# Editing a minibinder against an RNA 2',3'-cyclic phosphodiesterase

The target is an RNA 2',3'-cyclic phosphodiesterase from Jeotgalibacillus.

Target sequence: MRMERVCMEPHYFLAVSLTKPAREHLALQQEEWKKIYSFKKWTHPEDFHLTLSFLGSADSSFLEQFKNRLQEKLPVYHSFEVVVREVGTFGHSLKPRILWAGPEASDSLQQLYEGVQLSLEEAGRKRENRPFRPHITVAKKWDHQESITLKQDLLPFILEVKDIVLYQIFPEKTPRYKGVWNYKLMS

Starting binder: NKNYTEDELEVFRYFLGGLKYALKNFPDFKKRYLEKIGKRKDPSSPDSILEVLSETFDEHPKVANILIV

Every structure and binding effect here, however plausible, is computed rather than measured.

## Round 1: What do Tyr14→His and Val69→Ile do?

Result: The modelled interface is about as good as before, so the starting design remains the parent. In the binder's first helix, His14 keeps tyrosine's backbone hydrogen bond to target Arg130 but leaves Phe90 and His135. At the binder's C-terminus, Ile69 trades contact with target Ile169 for Thr51.

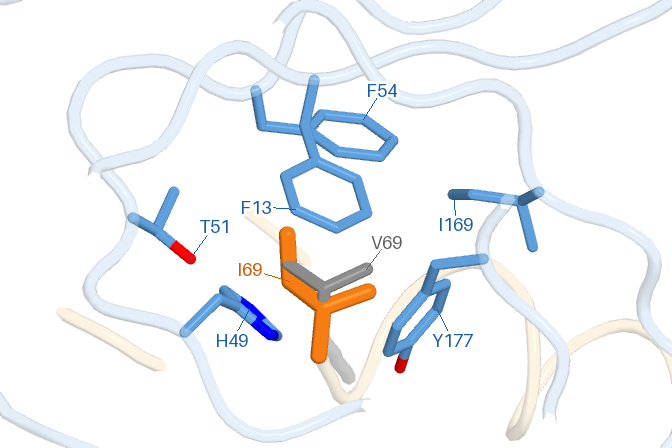
Val69→Ile near target Phe13, Thr51 and Ile169, with the old side chain gray, the new one orange and target residues blue. Throughout, dashed lines are the polar contacts of just the one model drawn; only those that persist from model to model count as bonds in the text.

## Round 2: What happens with Val69→Pro?

Result: The modelled interface deteriorates, and valine stays. Proline still meets target Phe13 and Tyr177 but loses Ile169 and the backbone hydrogen bond to His49. Its ring constrains the backbone, which may suit this spot poorly.

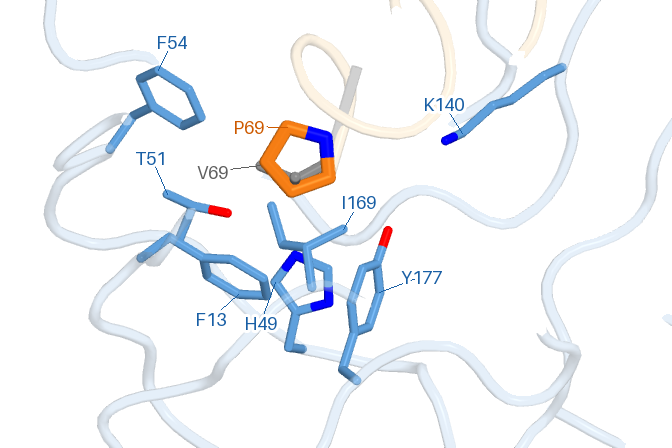
Val69→Pro among target Phe13, His49, Ile169 and Tyr177.

## Round 3: Does Lys20→Glu matter?

Result: The charge reversal is predicted to be harmless, but brings no gain and is not kept. Neither side chain at this first-helix position holds a lasting contact with the target.

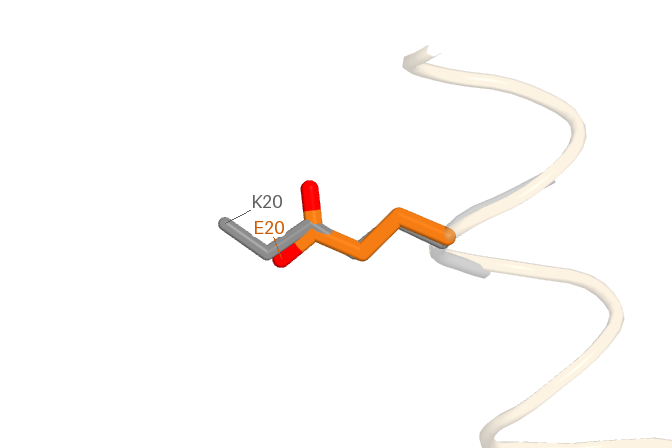
Lys20→Glu, with no target residue near enough to draw.

## Round 4: How do Arg13→Trp and Tyr21→Met fare?

Result: The predicted loss is large, and both are discarded. Binder Tyr21 lies against target His11, Phe54 and Gly56, hydrogen-bonding to His11 and the Ser57 backbone. Methionine, with neither ring nor hydroxyl, retains only Phe54 and Gly56. Trp13 gains a backbone hydrogen bond to target Arg130, yet either edit could be responsible.

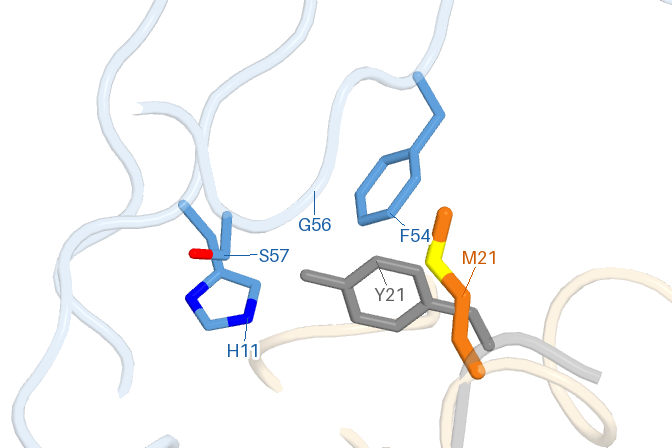
Tyr21→Met beside target His11, Phe54, Gly56 and Ser57.

## Round 5: What about Gly18→Ile with Asn65→Asp?

Result: The modelled interface improves, and this design becomes the parent. In the binder's fourth helix, Asp65 exchanges asparagine's contacts with target Pro171 for salt bridges to Lys41 and Arg176. Ile18 only grazes target Arg130, though replacing glycine may steady the first helix. The credit cannot be divided.

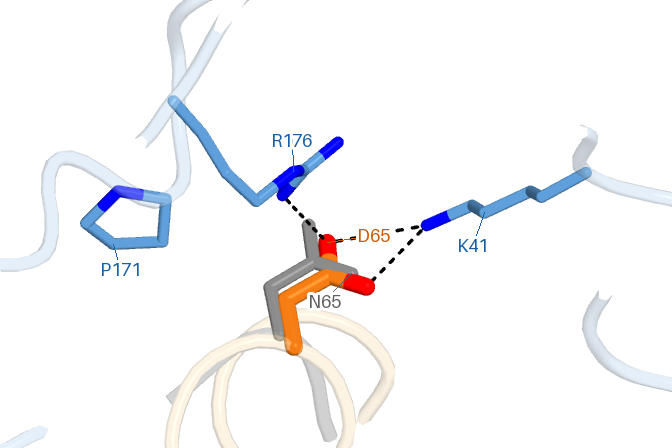
Asn65→Asp near target Lys41, Pro171 and Arg176.

## Round 6: What follows from Glu10→Pro and Phe26→Leu?

Result: The pair is computed to be unfavorable and is dropped. Pro10 cannot make glutamate's salt bridge to target Arg133 and may disturb the first helix. In a binder loop, Leu26 touches target Val6 where phenylalanine touched Cys7.

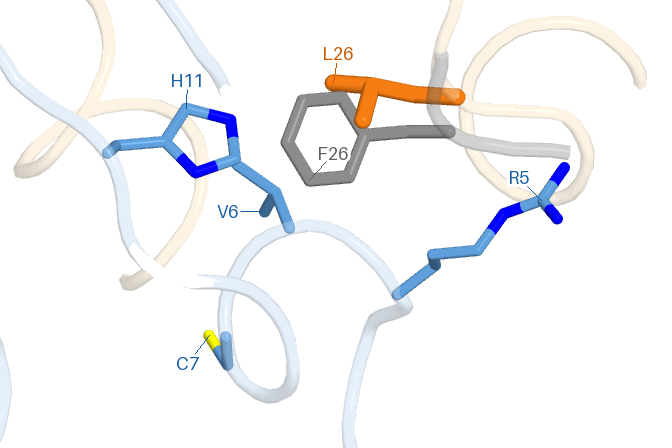
Phe26→Leu beside target Arg5, Val6, Cys7 and His11.

## Round 7: How do Asp28→Glu and Val69→Phe perform?

Result: There is a predicted loss, so the parent stands. Phe69 keeps valine's aromatic neighbours, but its backbone hydrogen bonding shifts from target His49 and Thr51 to Thr137, perhaps to accommodate the ring. In the second helix, Glu28 loses aspartate's faint contact with target Glu4 and Arg5.

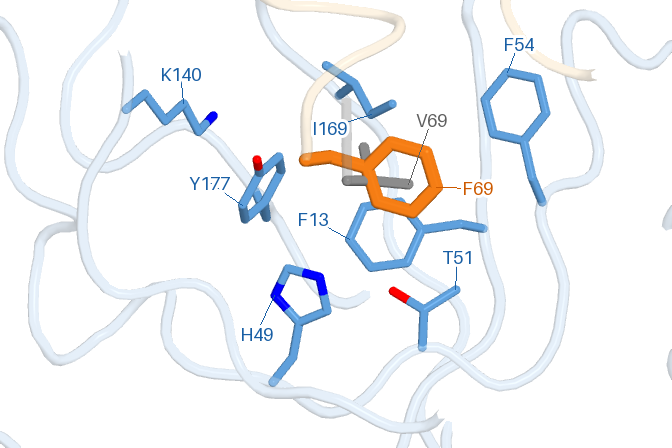
Val69→Phe among target Phe13, His49, Thr51, Phe54 and Tyr177.

## Round 8: What do Val11→Ser and Ser54→Asp bring?

Result: Together they are predicted to be helpful, and both carry forward. Binder Ser11 preserves valine's contact with target Phe90 and adds a hydrogen bond to the Gly91 backbone. In the third helix, Asp54 keeps its backbone bond to target Arg97 and forms salt bridges with Arg97 and Lys141. Either edit plausibly contributes.

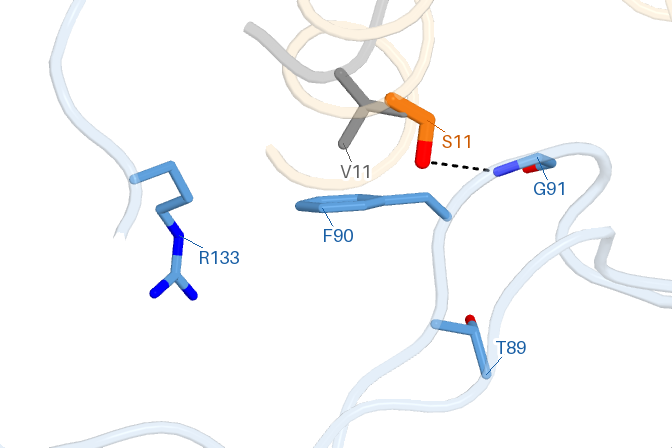
Val11→Ser beside target Thr89, Phe90, Gly91 and Arg133.

## Round 9: Where do Glu10→Tyr and Asp65→Asn lead?

Result: Predicted binding barely moves, and neither is adopted. Tyr10 surrenders the salt bridge to target Arg133 but spreads across Phe90, Arg130 and Pro131, hydrogen-bonding to Arg130 and the Pro131 backbone. Asn65 swaps its salt bridges for a hydrogen bond to the target's Pro171 backbone. Gains and losses may cancel.

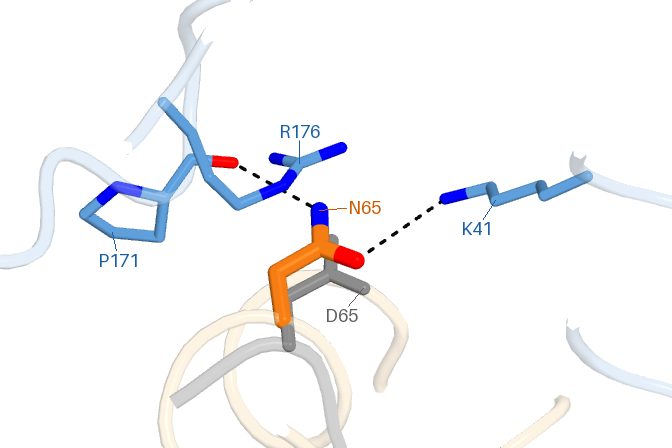
Asp65→Asn near target Lys41, Pro171 and Arg176.

## Round 10: What comes of Ser11→Leu and Val69→Ile?

Result: The modelled interface deteriorates, leaving the parent in place. Leu11 touches target Phe90 but lacks a hydroxyl to bond with Gly91. Ile69 loses target Ile169 and the backbone bond to Thr51. Isoleucine was tolerated in round 1, which tentatively points to Leu11.

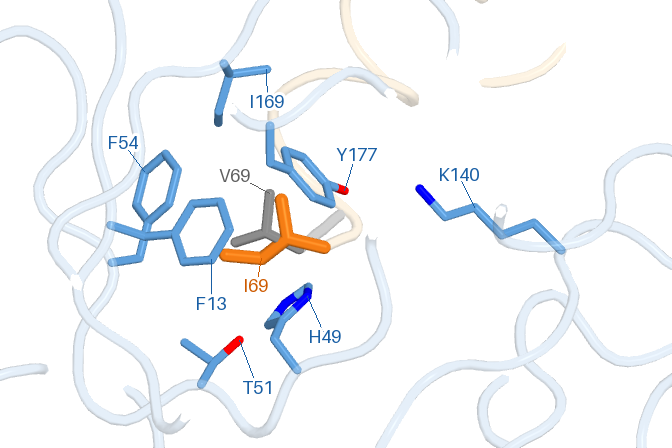
Val69→Ile among target Phe13, His49, Thr51, Ile169 and Tyr177.

## Round 11: What is the effect of Gly17→Leu and Tyr21→Phe?

Result: The pair is computed to be neutral and is not kept. Phe21 still rests against target Phe54 and Gly56 but loses His11 and Ser57, while Leu17 reaches target Glu128 and Arg130. The ring may matter more than the hydroxyl, or leucine may be compensating.

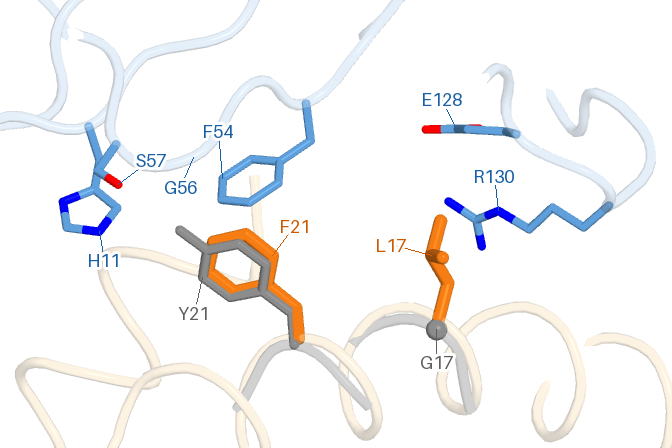
Tyr21→Phe and Gly17→Leu near target His11, Phe54, Gly56, Glu128 and Arg130.

## Round 12: How about Ser11→Val and Tyr14→Arg?

Result: This combination is predicted to be harmful and is set aside. Val11 cannot hydrogen-bond to the target's Gly91 backbone as serine does. Arg14 loses tyrosine's contacts with target Ile98 and His135 and brings a positive charge close to Arg130, so repulsion may add to the cost.

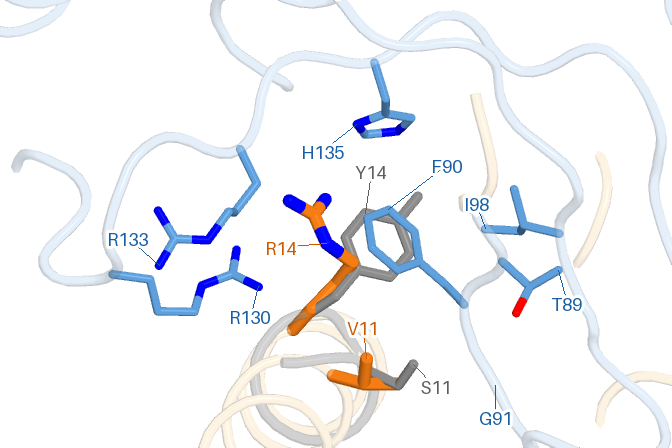
Tyr14→Arg and Ser11→Val near target Phe90, Gly91, Ile98, Arg130 and His135.

## Round 13: Does Glu8→Ala make a difference?

Result: No real gain or loss is predicted, and glutamate stays. From the first helix it only brushes target Ser93, so alanine probably has little to lose.

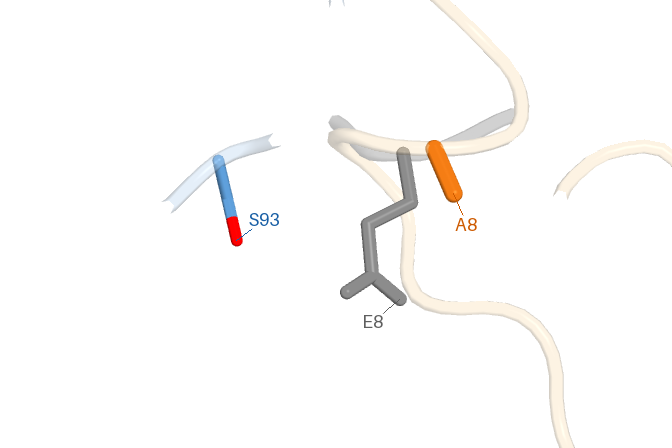
Glu8→Ala near target Ser93.

## Round 14: What do Glu8→Asp and Asp65→Asn change?

Result: The modelled interface holds level, and the parent is retained. Asp8 skims target Ser93 much as glutamate does. Asn65 again replaces salt bridges to target Lys41 and Arg176 with a hydrogen bond to the Pro171 backbone.

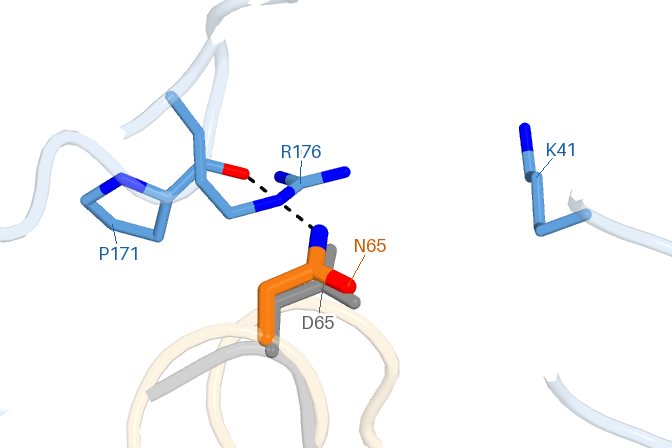
Asp65→Asn beside target Lys41, Pro171 and Arg176.

## Round 15: What does Asp65→Ile do?

Result: It is predicted to be harmless, though not helpful enough to keep. Isoleucine stays against target Pro171 and Arg176 without any salt bridge. Charge here thus seems dispensable, hinting that Ile18 contributed in round 5.

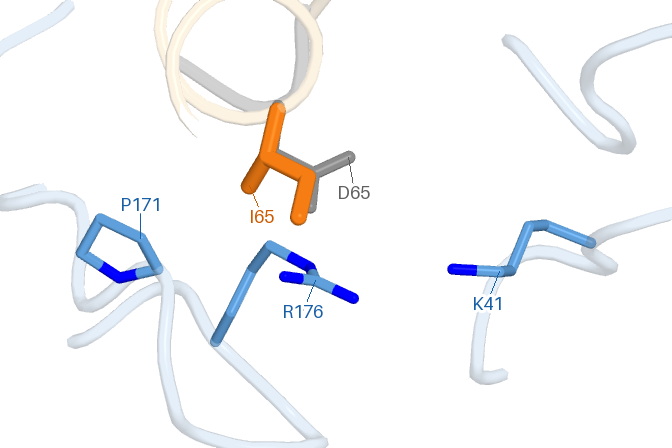
Asp65→Ile beside target Lys41, Pro171 and Arg176.

## Round 16: How do Tyr21→Met and Asp54→Thr turn out?

Result: They give a predicted loss and are dropped. Met21 retains only target Phe54. Binder Thr54 makes just glancing contact with target Arg97, losing the backbone bond there and the salt bridges to Arg97 and Lys141. Both edits remove contacts, so either could be at fault.

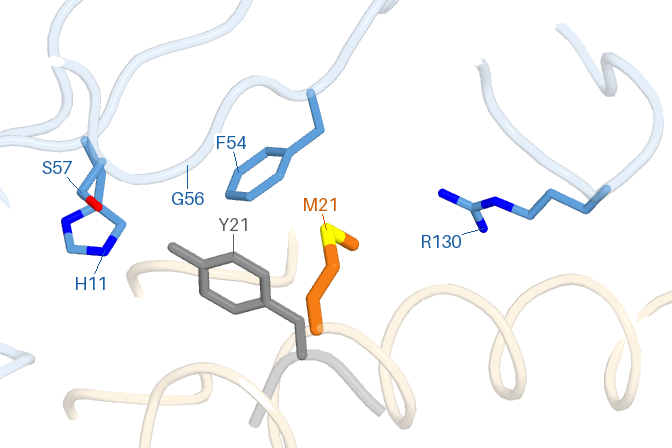
Tyr21→Met near target His11, Phe54, Gly56, Ser57 and Arg130.

## Round 17: What happens with Phe57→Tyr and Val69→Trp?

Result: The pair is computed to be unfavorable, and the parent stays. In the third helix, Tyr57 makes fuller contact with target Arg97. Trp69 leaves target Phe13, Ile169 and Tyr177 and reaches Arg130, suggesting that it is too bulky for valine's niche.

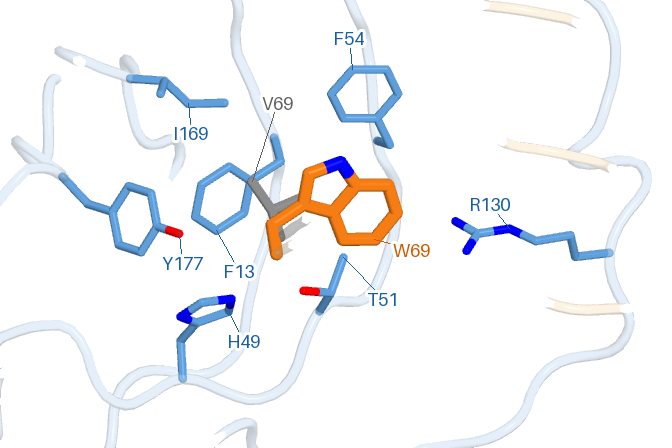
Val69→Trp among target Phe13, Thr51, Phe54, Arg130, Ile169 and Tyr177.

## Round 18: What does Phe15→Met do?

Result: This edit yields a predicted gain and is kept. In the first helix, methionine retains phenylalanine's contacts with target Phe90, Gly91 and Arg97 but loses Ile98. Neighbouring binder Tyr14 now hydrogen-bonds to target Arg130 through its side chain instead of its backbone. Methionine's flexibility may let the helix settle, though the contacts alone do not explain the gain.

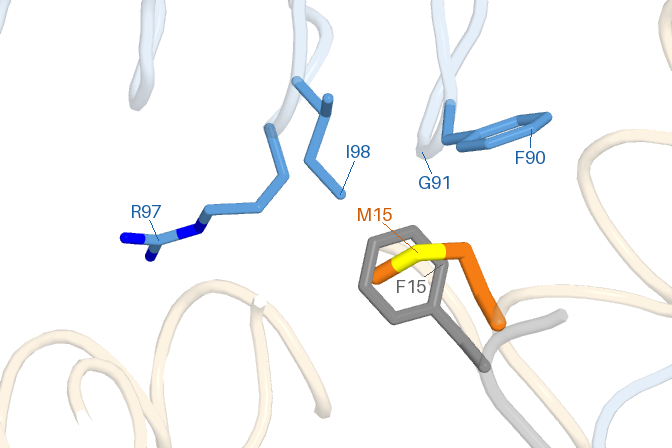
Phe15→Met among target Phe90, Gly91, Arg97 and Ile98.

## The final design

The best design comes from round 18 and carries Val11→Ser, Phe15→Met, Gly18→Ile, Ser54→Asp and Asn65→Asp. Its predicted gain over the start is large, and its interface is modelled with confidence.

Final binder: NKNYTEDELESFRYMLGILKYALKNFPDFKKRYLEKIGKRKDPSSPDSILEVLDETFDEHPKVADILIV

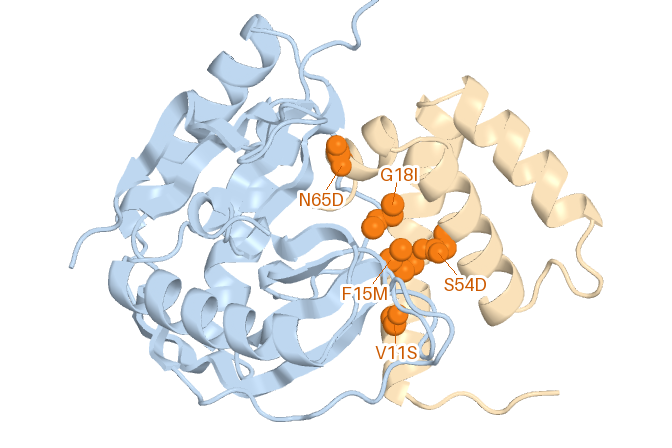
The final complex, with the target pale blue, the binder pale orange and side chains that differ from the start as orange spheres.

## What this target wants

Along the binder's first helix, the predictions favor a small hydrogen-bonding serine at 11 and a flexible methionine at 15, both against target Phe90 and Gly91. They also favor an aromatic residue at 21 against target Phe54, and are compatible with tyrosine at 14 and isoleucine at 18 beside target Arg130.

In the third helix, they favor aspartate at 54, which joins binder Asp58 in pairing with target Arg97 and Lys141. At 69 they favor compact valine, nestled among target Phe13, Phe54, Ile169 and Tyr177 with its backbone bonded to His49 and Thr51. Binder positions 8, 20 and 65 tolerate the alternatives tried.

The predictions argue against proline or a large aromatic at 69. They also disfavor proline at 10, leucine or valine at 11, arginine at 14, methionine at 21 and threonine at 54. Apart from proline at 69, each was tried only alongside another edit, so those warnings are less certain.